Researcher: A phenylalanine on a helix stands out among the mostly nonpolar residues of this site. The target is a DUF5615 domain-containing protein: MATTMRVLLDESVPKAFGFSLAPHFVRTAQAAGFGGLLNGELLAALKAADYEVLITFDQNLPYQQNSNLPVPVVVLRAKNNRIETALRFVPEVLALLAAPLKPGVIVLDSDA

The starting nanobody, numbered sequentially along its chain, is: EVQLVESGGGLVQAGGSLRLSCVASGIGANTDYMAWYRQPPGNERDWVATIIGKFIHYADSVKGRFTVSRDNAKNTLYLQMNSLEPEDTATYYCWDLVREIWGQGTLVTVSS

Predicted structure:
């Protein structure tokens, strides 16, 4: 059995990015039924549904919630959230998903 | 518009090799962000490999046997398949992660 993670993409992340994280189980917030939830509600809902990681372009999310995050939150820091921009993070995201993650904030920066 | 055309499929004996091609054509065509999938007869489409620029990531079931390469001058993505097993029998598709388009597929049949 390959180690696969249950990953949620918030609404800032292009849906097509999820295909690039195969074989992991990836859903957008909308597809998971969490559309329109505010950040605190989203974090609670995704934890209750056994999602293990949230990926977002929203740089403000971790600072609103960071002392009590129920799951690891991976923030993709870039100039825009176009699919080509998101895809550049795939190697680093896959590397993170390959190892245990603790709840907290992980920031990935495209400027490297 | 961009089109993807796969070729190189056929009948091969177990233990044999095949090389598949995926040619991207049309204005703006490239093979920078691609994936290979396969659909065994009567089954769902399975992920095979993801290609993000120079980064290539393989499904565990094919790792070490399949190799992706690219000829950018020809806008062509290759899948070299070695040590083929009957379980590799499928229609193989290339997928453009950015444009979200599939090729028409090429059938690979591996006989025991």

Modeller: That is target F19, met by W95 and L97 of the binder's CDR3. CDR2 covers target L87, V90, P91 and L94, while framework W47 rests on the target loop at A22 and P23. All structures and binding effects here are computed, not measured.

Researcher: What does Y33K do in CDR1?

Modeller: The predicted effect is strongly negative. Tyrosine lies against target L87, whereas lysine leaves the binder without a reliable placement. A charge is probably a poor neighbour for that leucine.

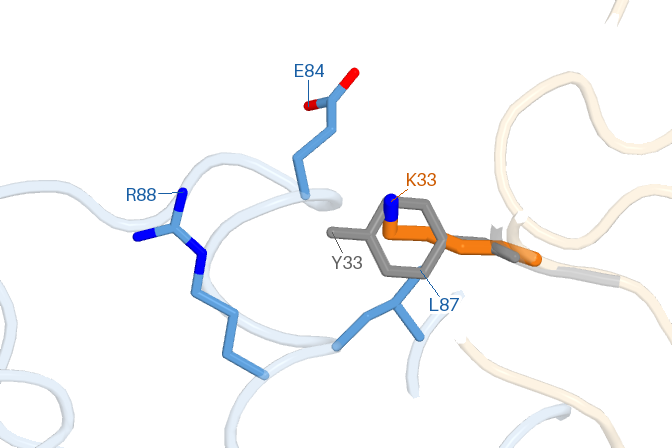
Y33K near target E84, L87 and R88, with the old side chain gray, the new one orange and target residues blue. The close-ups each come from a single predicted structure, whose polar contacts are dashed; the text counts only contacts that most of the models share.

Researcher: And V98N, in CDR3?

Modeller: The modelled interaction gets much weaker. Valine sits against target E84, while asparagine only grazes I83 and E84. The polar amide may give up water without finding a partner.

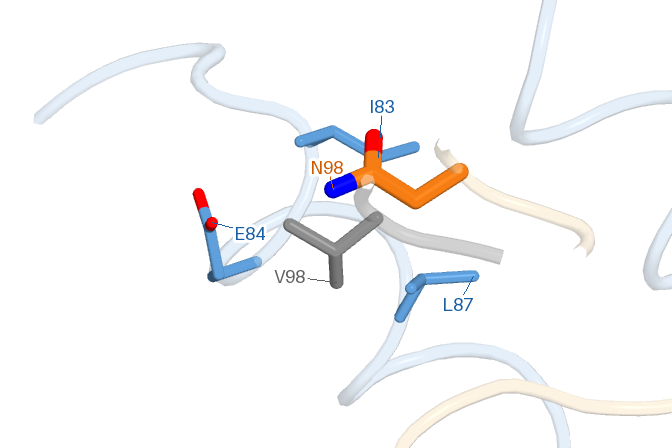
V98N beside target I83, E84 and L87.

Researcher: What about Y33G+L97R?

Modeller: It is predicted to impair binding severely. The original side chains cover target L87, F19 and S20, and the candidate has no dependable pose. Lost nonpolar surface could explain that, but the edits cannot be judged separately.

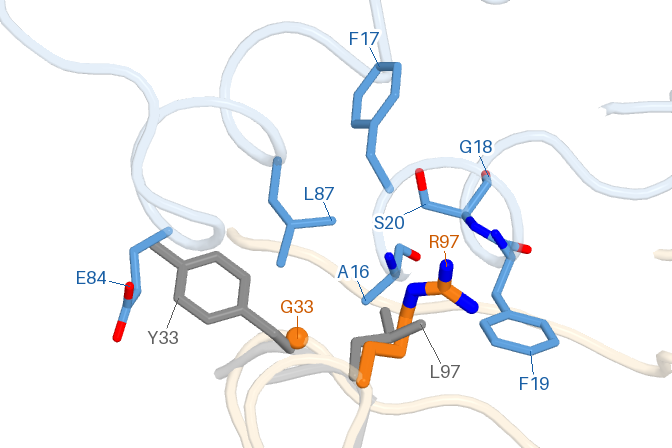
Y33G+L97R laid onto the earlier pose, with target F19, S20 and L87.

Researcher: How does V98L fare?

Modeller: The modelled interface improves, making this the best design so far. The contact moves from target E84 to I83, plausibly a better partner for a longer hydrocarbon side chain. Binder F55 also reaches target V90, and binder E100 trades target A16 for F19 and a salt bridge with K15.

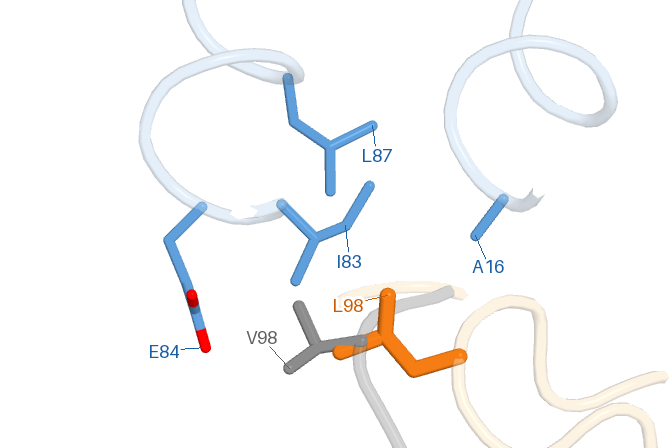
V98L with target I83, E84 and L87.

Researcher: Keeping L98, what happens with L97Y?

Modeller: It is predicted to be harmful. Leucine touches target A16, F19 and S20, but tyrosine keeps only F19. The binder shifts, perhaps to accommodate the ring: its Y33 leaves target L87 for A16, and its F55 leaves target P91 and L94 for S20.

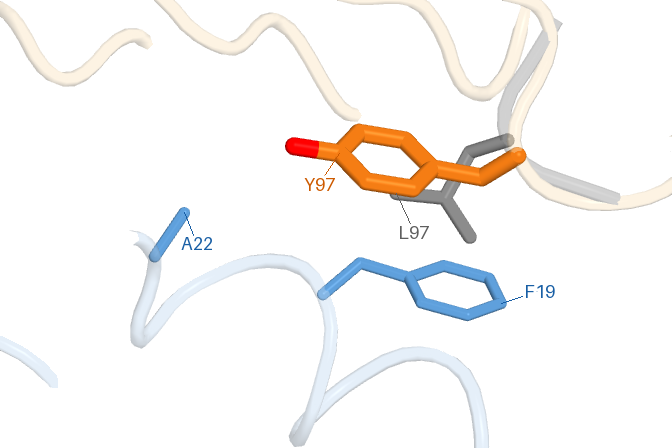
L97Y near target F19 and A22, with the old binder laid onto the new pose.

Researcher: And Y33S?

Modeller: The predicted effect is positive, so S33 joins L98 in the best design so far. Serine hardly reaches target L87, where tyrosine rested, so the contacts don't explain the gain. A small, uncharged side chain may simply fit more easily.

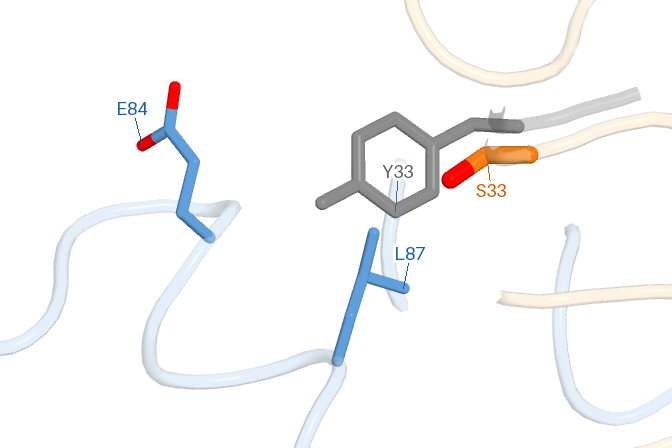
Y33S beside target E84 and L87.

Researcher: What about H57L+L97M, across CDR2 and CDR3?

Modeller: The modelled interface deteriorates sharply. Beforehand, histidine meets target L94 and leucine meets F19 and S20; afterwards, no trustworthy pose emerges. Both replacements are nonpolar, so hydrophobicity alone seems insufficient, though either edit could be responsible.

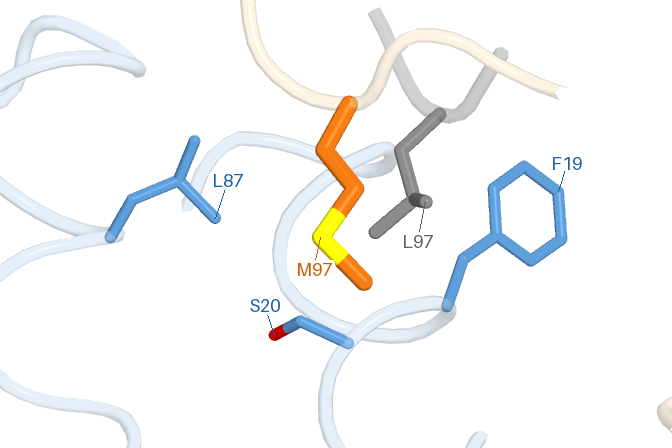
L97M with target F19, S20 and L87.

Researcher: What does W95P do?

Modeller: It is predicted to be very harmful. Tryptophan leans on target F19, while proline makes no lasting contact, and binder L97 loses target S20. Proline restricts the backbone and lacks an amide hydrogen, so it may distort the base of CDR3.

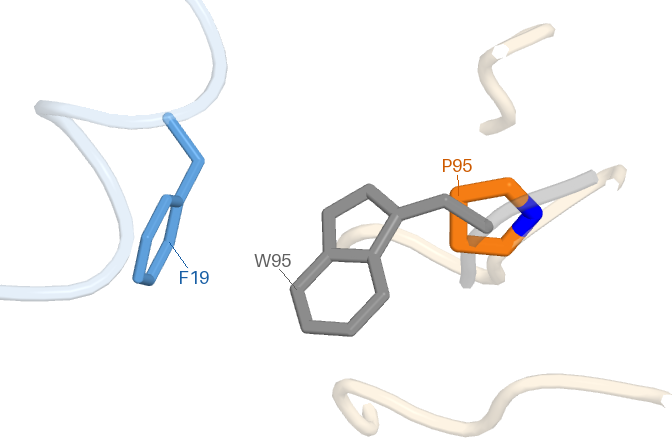
W95P beside target F19.

Researcher: And L98G?

Modeller: The modelled interaction gets far weaker. Glycine removes the side chain that meets target I83, and the binder's position becomes uncertain. Lost packing and a floppier loop could both contribute.

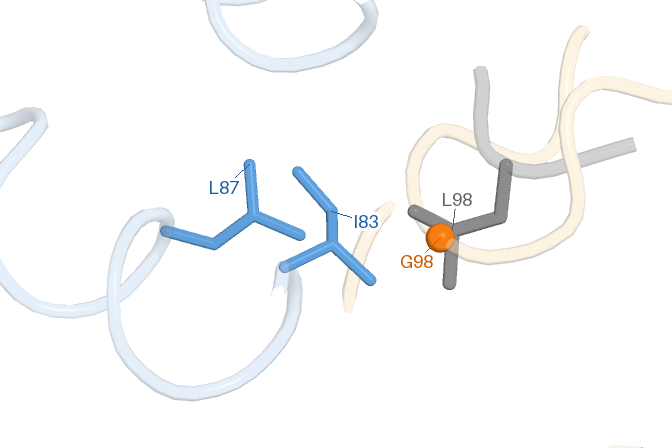
L98G near target I83 and L87.

Researcher: How about L98E+E100L?

Modeller: This candidate is predicted to impair binding greatly. Binder position 98 moves from target I83 to L87, while position 100 keeps target F19 and adds A16. Placing a carboxylate against leucine is probably costly, although neither edit is isolated here.

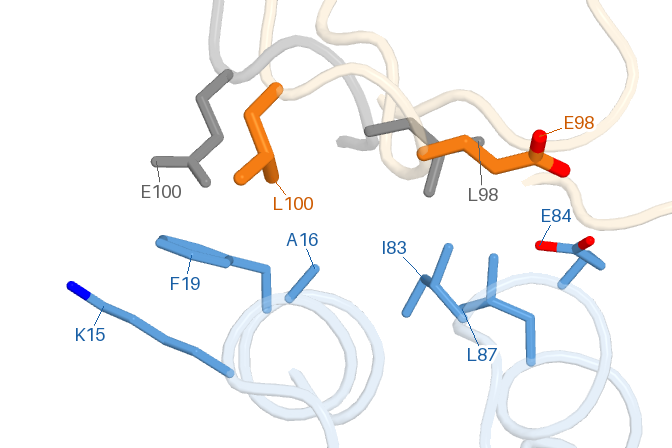
L98E+E100L with target A16, F19, I83 and L87.

Researcher: What comes of S33L+E100S?

Modeller: The predicted effect is large and negative. Leucine makes fuller contact with target L87, but serine gives up glutamate's contact with F19 and only brushes A16. Binder L97 also loses target F19, and binder F55 loses target V90. Those losses may outweigh the added packing.

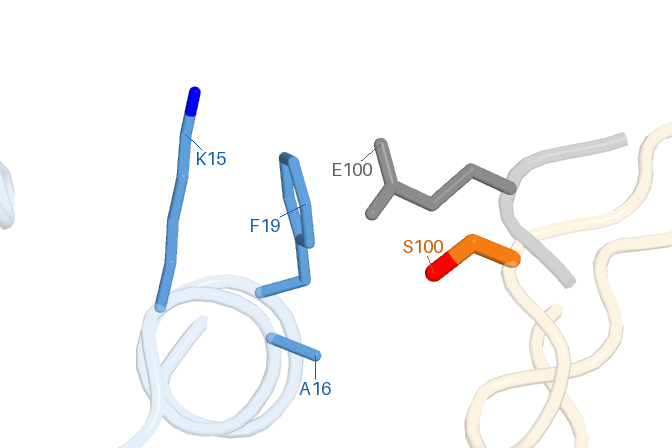
E100S near target K15, A16 and F19.

Researcher: And W95I+E100M?

Modeller: It is predicted to be harmless, with no clear gain, so it isn't carried forward. Isoleucine loses tryptophan's contact with target F19, methionine keeps F19 and adds A16, and binder L98 gains target E84 and L87. These changes may offset one another. The tryptophan appears dispensable in this combination, which fits a backbone explanation for proline's effect.

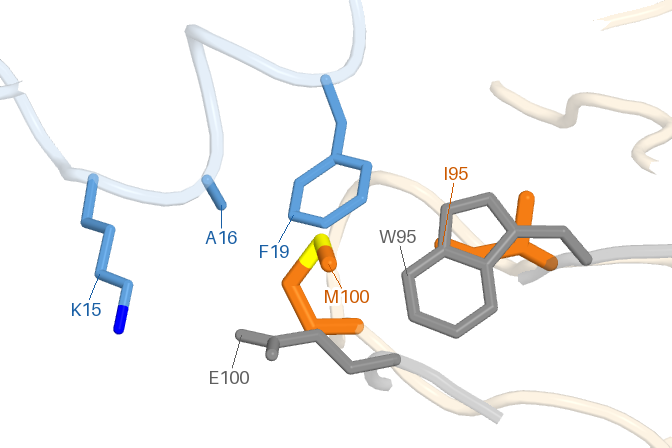
W95I+E100M with target K15, A16 and F19.

Researcher: What about H57R+L97Y?

Modeller: The pair is predicted to improve binding and enters the best design so far. Arginine retains histidine's contact with target L94 and hydrogen-bonds to the backbone of S20 and A22. Tyrosine keeps target F19 but not S20. The pose shifts: binder S33 and I52 reach target F19, while binder F55 leaves target P91 and L94.

L97Y alone is unfavourable in the earlier design, so arginine's long reach and hydrogen-bond donors may support the shifted pose. However, binder position 33 also differs between those candidates, so the credit is uncertain.

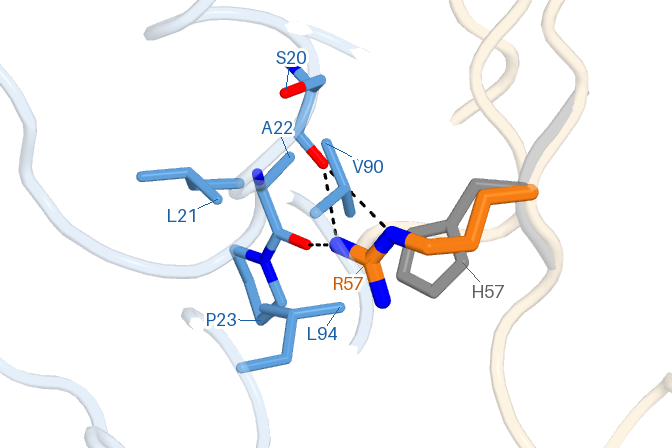
H57R near target S20, A22 and L94, with the old binder laid onto the new pose.

Researcher: From there, what does R57M+Y97V do?

Modeller: The modelled interface deteriorates badly, and no convincing pose remains. Methionine cannot donate arginine's hydrogen bonds to target S20 and A22, and valine offers target F19 less surface than tyrosine does. Either loss might matter.

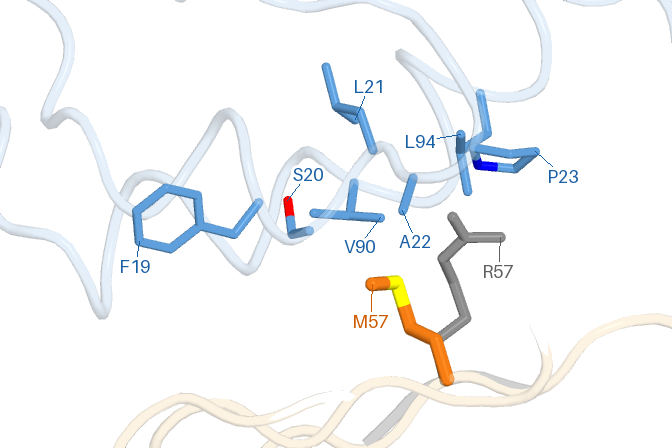
R57M laid onto the earlier pose, with target S20, A22 and L94.

Researcher: And Y97W?

Modeller: It is predicted to be highly harmful. Tryptophan spreads beyond target F19 to K15 and A16. Target F19 gains binder A35, T50 and W95 as neighbours but loses S33 and L98. The contacts don't readily explain so large a drop; the bigger ring may disturb the fit around the phenylalanine.

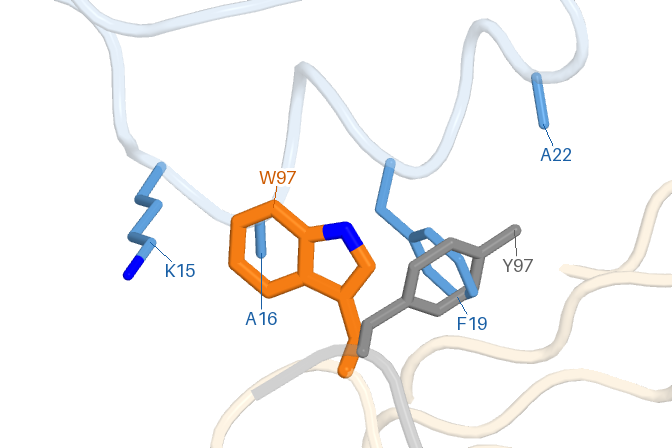
Y97W beside target K15, A16 and F19.

Researcher: How does T50Q+F55Y fare in CDR2?

Modeller: The modelled interaction gets weaker. Threonine only skims target F19 and A22, whereas glutamine hydrogen-bonds to the S20 backbone. But the pose shifts, the ring at binder position 55 exchanges target S20, L87 and V90 for P91, and binder S33 and I52 lose target F19. The new bond apparently cannot repay the rearranged packing.

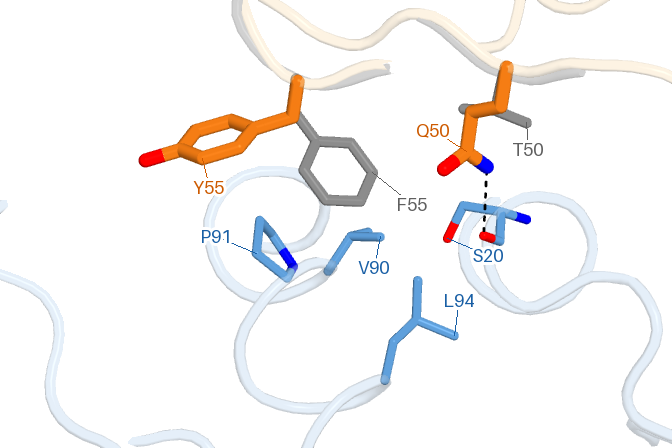
T50Q+F55Y near target S20, V90 and P91, with the old binder laid onto the new pose.

Researcher: Which design is best overall?

Modeller: The one carrying Y33S+H57R+L97Y+V98L. Its modelled interaction is far stronger than the starting design's, and its interface is confidently predicted. Its sequence is: EVQLVESGGGLVQAGGSLRLSCVASGIGANTDSMAWYRQPPGNERDWVATIIGKFIRYADSVKGRFTVSRDNAKNTLYLQMNSLEPEDTATYYCWDYLREIWGQGTLVTVSS

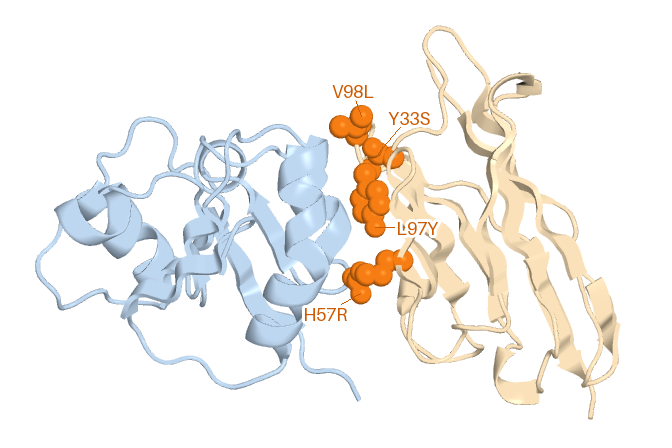
The whole final complex, with the target pale blue, the binder pale orange and the side chains of Y33S+H57R+L97Y+V98L as orange spheres.

Researcher: So what does this target want from a binder?

Modeller: The predictions favor surrounding target F19 with a small serine at binder position 33, aliphatic side chains at 52 and 98, and tyrosine at 97. That tyrosine is favored in the company of binder R57, which hydrogen-bonds to the target backbone at S20 and A22 while resting on L94. Aromatic rings complete the interface: binder W47 on target A22 and P23, and binder F55 on target S20, L87 and V90.

On the binder, they disfavor lysine at 33, proline at 95, tryptophan at 97, and asparagine or glycine at 98. They favor nonpolar packing of suitable size and shape, and give no assurance that an extra contact or hydrogen bond will help if it displaces that packing.